The target was a TfoX N-terminal domain-containing protein from the TACK group.

Target sequence: MIIPRPDEKSKEFFKSLLPDEPRVTIRPMFGNISAFVNGNMFAGLFGNDLFERLSEESREELLEKEGASLLEPMKGRPMKEYVVIPKAWRRQHETARTWVIRSLDWTSELPPKKKREQPHRLSNGKTRLLSGR

Starting minibinder: SEEEEIEELAKNVRILLSAFVDDVEEMAGDIPKEERKELKEIKKEIKTSKDLLEVAEKLKKLAEKLVGDEFNELEEYAIELAEELKERIKRAQ

Predicted structure:
Amino acid sequence: MIIPRPDEKSKEFFKSLLPDEPRVTIRPMFGNISAFVNGNMFAGLFGNDLFERLSEESREELLEKEGASLLEPMKGRPMKEYVVIPKAWRRQHETARTWVIRSLDWTSELPPKKKREQPHRLSNGKTRLLSGR
Amino acid sequence: SEEEEIEELAKNVRILLSAFVDDVEEMAGDIPKEERKELKEIKKEIKTSKDLLEVAEKLKKLAEKLVGDEFNELEEYAIELAEELKERIKRAQ
């Protein structure tokens, strides 16, 4: 398999869909980028394909639309929770944003994941790890 | 052939685990000396081990220690494929 990299237009489009909320963070994903809520990934890029985590009902609805498909990083092995949105939605920003919000809302209901707090650097140069959430 | 499919799956698992290491290094920033040693050993094992699931589990535990359990789904996907690889190797024996 080859792990694709996004172009700048795809990164700009993806970021433009994300709500400006403190609980939404962007993190690396194998040379791509992804968005998290409460420690759970809800959307991201795999190369120039934008994918979203959705409820089973929402996935079935989205997959009926022309150009939608399951996220499939390795042929024959789809990631069943994730759907790639139609490429035509690059020109349908309101539609794309509506579905990112649906993804965010669904994923925000999942049990939160714990993340480690960044080490706080001590004045004597030693790093002290702190218990996190 | 079954052997060719196992080799292709193993190649892909190694690619995914190497990318997982890269994510950990990018997110962790400064890594303590002992954990850097562990990570170096894991990088070597990714290339040479016959049990990539064991390597994946070591990597996941180290990642949890360094950056928490907020894994992206490709990191989880890598672990699932390593499990499948181990099962297919068992069946081929």
């Amino acid at each position: 398999m080859i792990i694709p990299r996004p172009d700048e237009k795809s990164k700009e489009f993806f970021k433009s869909l994300l709500p400006d909320e403190p609980r939404v963070t962007i993190r690396p994903m194998f040379g791509n980028i992804s968005a998290f809520v409460n420690g759970n990934m809800f959307a991201g890029l795999f190369g120039n394909d934008l994918f979203e985590r959705l409820s089973e009902e929402s996935r079935e609805e989205l997959l009926e639309k022309e150009g939608a498909s399951l996220l499939e990083p390795m042929k024959g092995r789809p990631m069943k929770e994730y759907v790639v949105i139609p490429k035509a939605w690059r020109r349908q920003h309101e539609t794309a944003r509506t579905w990112v919000i649906r993804s965010l809302d669904w994923t925000s209901e999942l049990p939160p994941k714990k993340k480690r707090e960044q080490p706080h650097r001590l004045s004597n140069g030693k790093t002290r790890l702190l218990s996190g959430r | 052939s079954e052997e060719e499919e196992i080799e292709e799956l193993a190649k892909n698992v190694r690619i995914l685990l190497s990318a997982f290491v890269d994510d950990v290094e990018e997110m962790a920033g400064d890594i303590p000396k002992e954990e850097r040693k562990e990570l170096k050993e894991i990088k070597k094992e990714i290339k040479t081990s016959k049990d990539l699931l064991e390597v994946a589990e070591k990597l996941k535990k180290l990642a949890e220690k360094l950056v928490g359990d907020e894994f992206n789904e490709l990191e989880e996907y890598a672990i699932e494929l390593a499990e499948e690889l181990k099962e297919r190797i068992k069946r081929a024996q």

Every structure and binding outcome here was computed, and none was measured.

In the first round, E84D was expected to make little difference. On the binder's fourth helix, the shorter aspartate kept glutamate's salt bridge to target R77, so either acid seemed adequate. The starting design remained the reference.

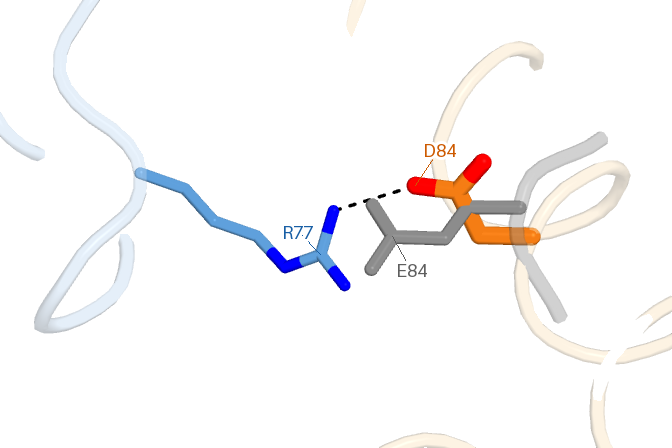
E84D beside target R77, with the old side chain gray, the new one orange and target residues blue. The close-ups each come from a single predicted structure, whose polar contacts are dashed; the description keeps to bonds found in a majority of the models.

N12F+N72T also left predicted binding about the same. On the first helix, F12 gave up asparagine's hydrogen bond to the target M1 backbone but added packing against target I3 and P73. On the fourth, T72 lost contact with target M29 and F36. Gains and losses may have cancelled, and neither substitution was kept.

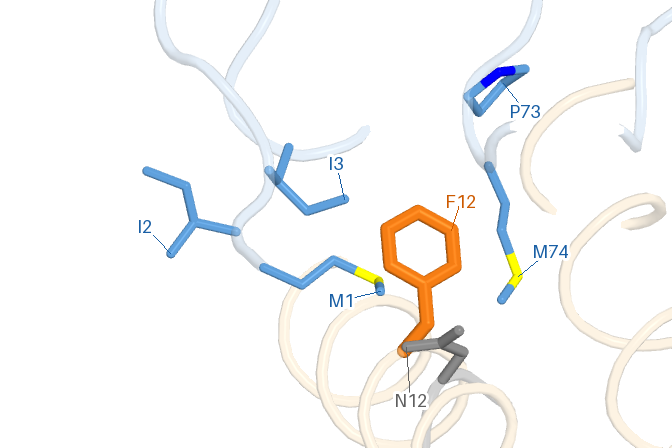
N12F with target M1, I2, I3, P73 and M74.

Round three, N72I+E84D, was expected neither to help nor to hurt, and was set aside. I72 lay against target K113 instead of M29 and F36, while D84 again paired with target R77. Asparagine's original contacts at position 72 looked dispensable.

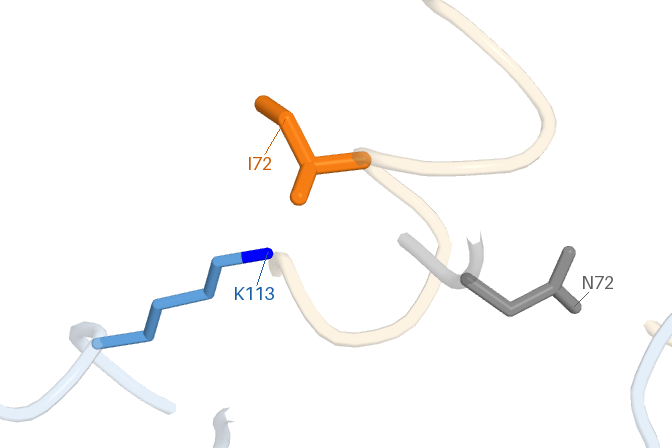
N72I near target K113, with the old binder laid onto the new pose.

E73F+E76Y was expected to give a weaker binder and was dropped. In the fourth helix, F73 reached beyond glutamate's contacts to target M29, F46 and F51, among others, while position 76 only grazed target K113 before and after. First-helix contacts with target M74, I3 and F30 were lost, so the added bulk may have disturbed the fit elsewhere.

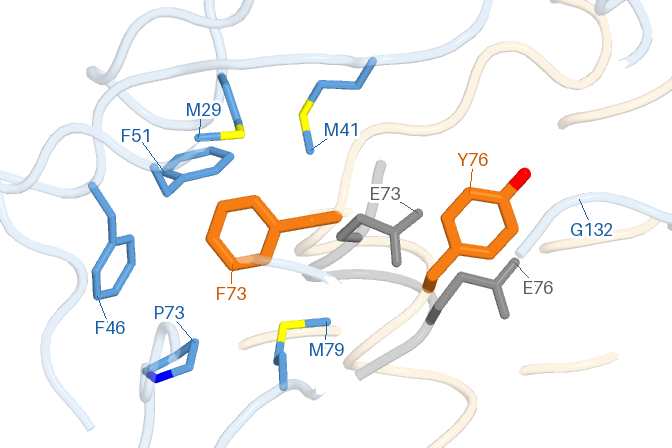
E73F+E76Y with target M29, M41, F46, F51, P73, M79 and G132.

D23M, in the first helix, was expected to hurt. Aspartate had rested against target M29 and F30 and hydrogen-bonded to the F30 backbone, whereas methionine retained only the M29 contact. Its side chain cannot make a comparable hydrogen bond, a likely reason for the decline. The reference stood.

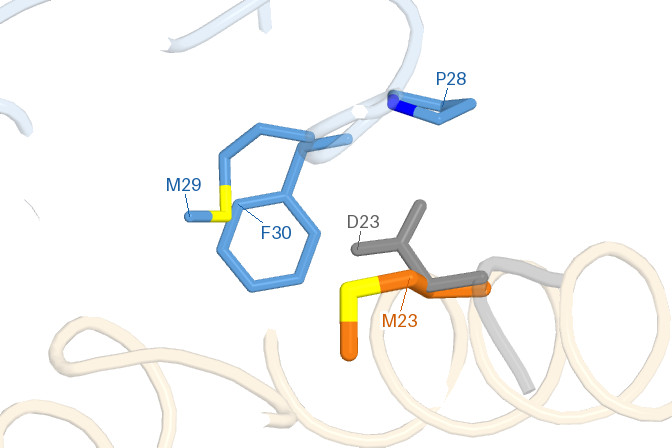
D23M beside target P28, M29 and F30.

With I15L+L74R, the design was expected to be a much weaker binder, and the pair was discarded. Binder L74, on the fourth helix, had nestled among target M29, F30, F46, P73 and M79. Arginine touched only M29, and the pose moved. A charge in this hydrophobic patch was plausibly costly, although L15 on the first helix also lost target I3.

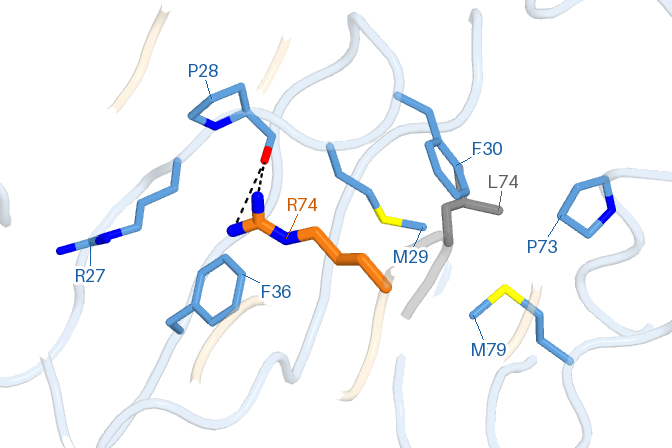
L74R with target R27, P28, M29, F30, F36, P73 and M79.

Round seven brought L9F, which was expected to help and became the reference. Both side chains met target M74 from the first helix, but the broader ring may have covered the flexible methionine better. Binder L81 now touched M74 as well, and binder E73 gained a salt bridge to target K113.

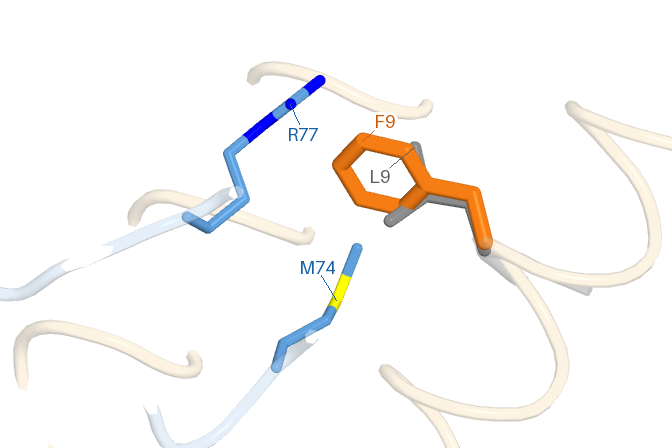
L9F near target M74 and R77.

D69N+E73Q produced no appreciable change in predicted binding and was not retained. In the loop before the fourth helix, N69 exchanged a salt bridge to target R116 for contact with K114. Q73 lost salt bridges to target R53 and K113 but hydrogen-bonded to Y82. Neutral polar residues apparently sufficed here.

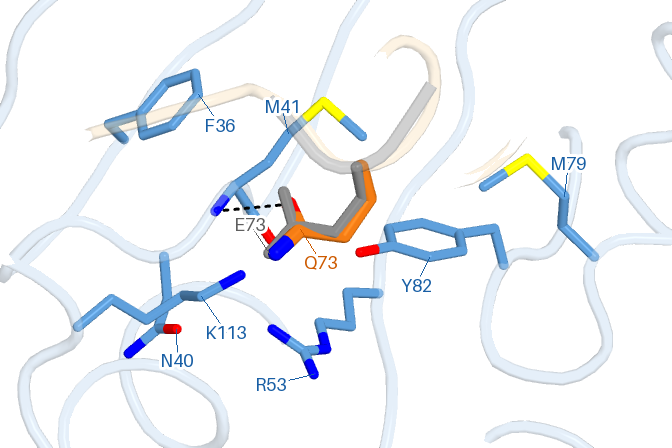
E73Q with target F36, N40, M41, R53, M79, Y82 and K113.

D23A+E84Q was expected to hurt badly, leaving the reference in place. Alanine still touched target F30 but lost the backbone hydrogen bond and the M29 contact. Glutamine reduced the salt bridge with target R77 to a hydrogen bond. The first loss echoed D23M, though either substitution could have contributed.

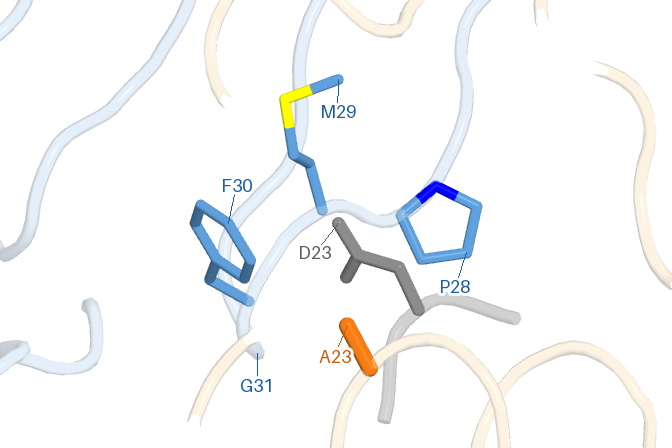
D23A beside target P28, M29, F30 and G31.

In round ten, F9W+Y77F was expected to weaken binding and was rejected. W9 still lay against target M74. Binder position 77, on the fourth helix, lost its hydrogen bonds to the backbone of target M74 and R77, along with packing on P73 and M79. The missing hydroxyl offered an explanation, but the larger tryptophan was not tested separately.

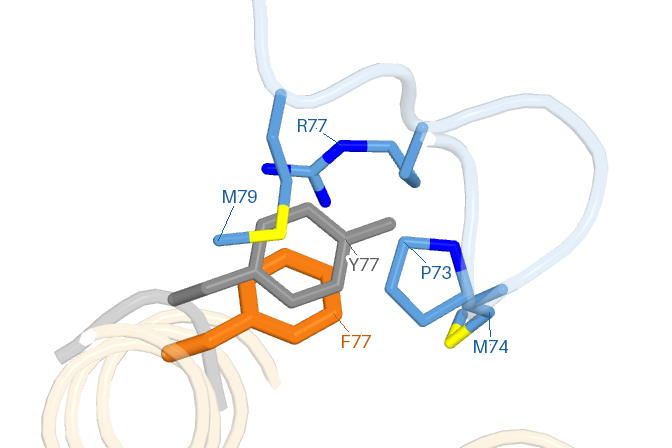
Y77F with target P73, M74, R77 and M79.

I15V+A19V was likewise expected to hurt and was not kept. The shorter V15 held target M1 but no longer reached I3, while V19, one helical turn along, added I3 to its F30 contact. The contacts did not clearly explain the decline, though valine's modest helix propensity might have mattered.

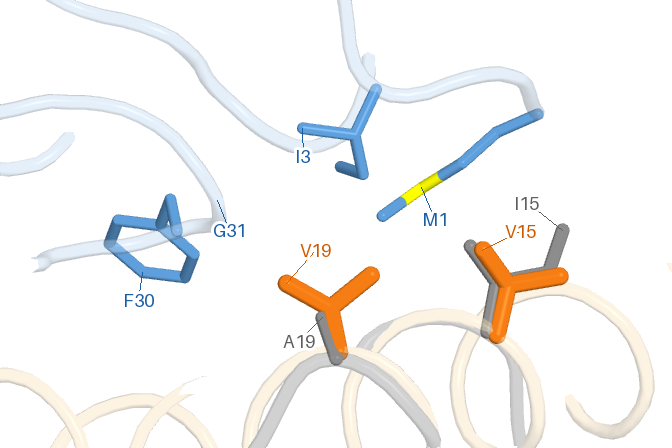
I15V+A19V with target M1, I3, F30 and G31.

F20L+M27V was expected to make a stronger binder. Both first-helix positions kept their partners, with L20 only brushing target F30 and V27 lying against target R27 and P28. The pose shifted, however, bringing binder L16 onto target I3 and binder Y77 onto F30. The smaller side chains may have let the helices settle more snugly. Both joined F9 in the new reference.

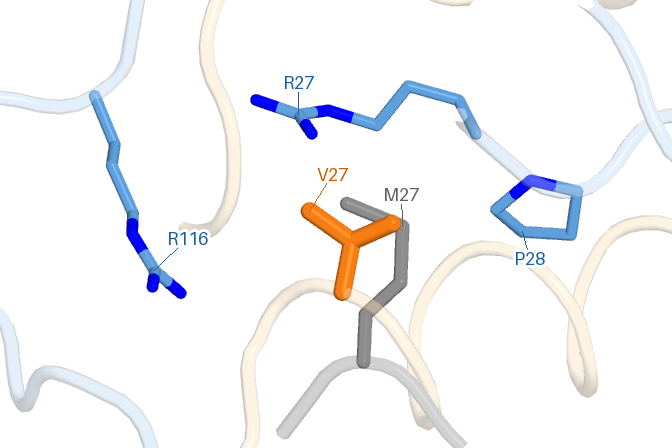
M27V near target R27, P28 and R116.

For A28E, also in the first helix, the expected effect was negligible. Alanine's backbone had hydrogen-bonded to target R116, whereas glutamate scarcely met that residue and formed no salt bridge despite the opposite charge. Alanine stayed.

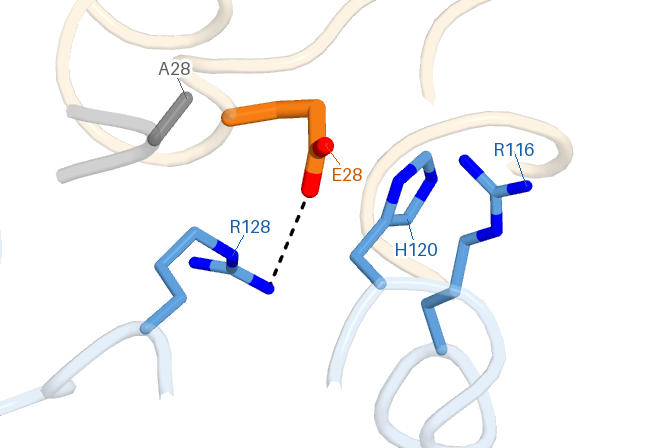
A28E with target R116, H120 and R128.

E73K+Y77N was expected to be a far weaker binder and was abandoned. Lysine gained a salt bridge to target E81 but lost those to R53 and K113, and placed a positive charge near R53. N77 lost tyrosine's backbone hydrogen bonds and nearly all its packing. Charge repulsion and the missing ring could each have been responsible.

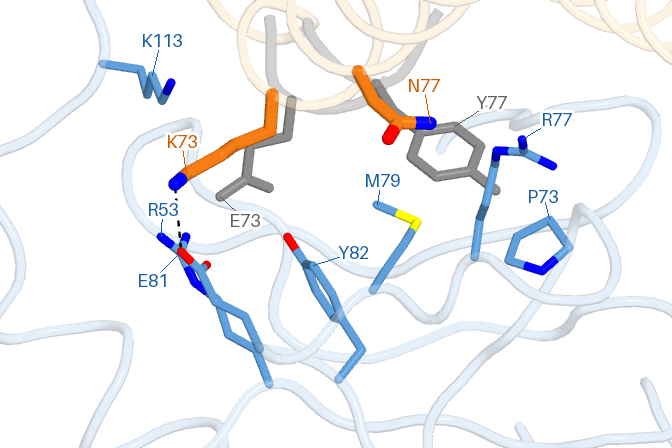
E73K+Y77N with target R53, P73, R77, M79, E81, Y82 and K113.

In round fifteen, E70M+F71Y was expected to help, and both loop substitutions entered the reference. M70 replaced a salt bridge to target R27 with packing against it, while keeping contact with F36. Y71 preserved the contact with target P28, added F36 and hydrogen-bonded to the P28 backbone. Nonpolar cover and a backbone anchor may have suited this strand surface, though their separate effects were unknown.

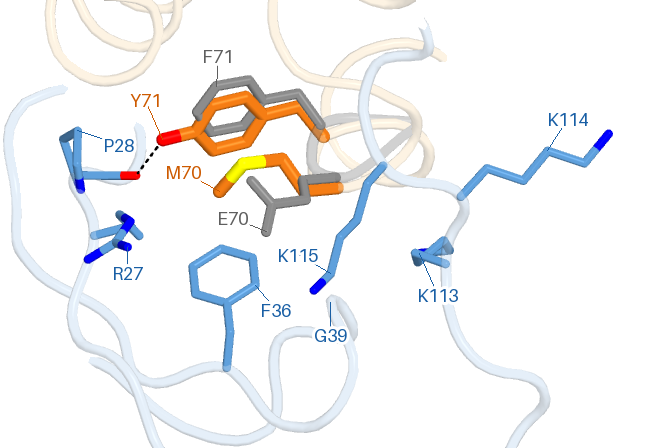
E70M+F71Y with target R27, P28, F36, G39, K113, K114 and K115.

D69F was expected to hurt severely and was not adopted. Aspartate had lain against target K113 and K114, with a backbone-to-backbone hydrogen bond to K114. Phenylalanine met target R27 instead, and binder V27 and M70 both lost their contacts with that arginine. Since asparagine had been tolerated in an earlier pair, this position probably preferred a small polar residue.

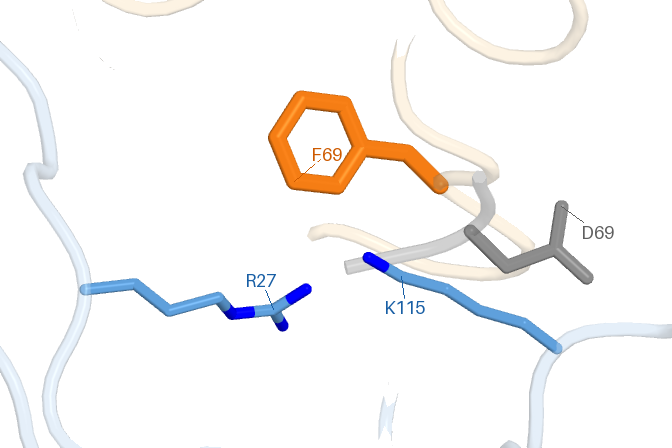
D69F near target R27 and K115, with the old binder laid onto the new pose.

The best design combined L9F, F20L, M27V, E70M and F71Y. It had a confidently modelled interface and was expected to be a much stronger binder than the starting design.

Final minibinder: SEEEEIEEFAKNVRILLSALVDDVEEVAGDIPKEERKELKEIKKEIKTSKDLLEVAEKLKKLAEKLVGDMYNELEEYAIELAEELKERIKRAQ

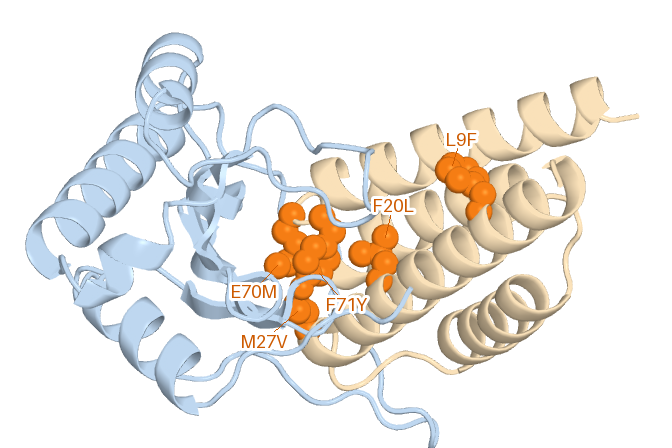
The final complex, with the target pale blue, the binder pale orange and side chains that differ from the start as orange spheres.

Overall, the predictions favored hydrophobic cover for the target's methionines and F30: binder F9 on M74, I15 and L16 on M1 and I3, and L74 against M29, F30 and M79. The smaller L20 and V27 were favored as a pair, as were M70 and Y71 over target R27, P28 and F36.

They also favored polar anchors to the target backbone, from binder D23 near F30, D69 near K114, Y71 near P28 and Y77 near M74 and R77. An acid of either length suited binder position 84, and glutamate or glutamine suited 73. The predictions argued against methionine at 23 and phenylalanine at 69. With less certainty, because these came in pairs, they disfavored arginine at 74, lysine or phenylalanine at 73, valines at 15 and 19, and replacing the tyrosine at 77.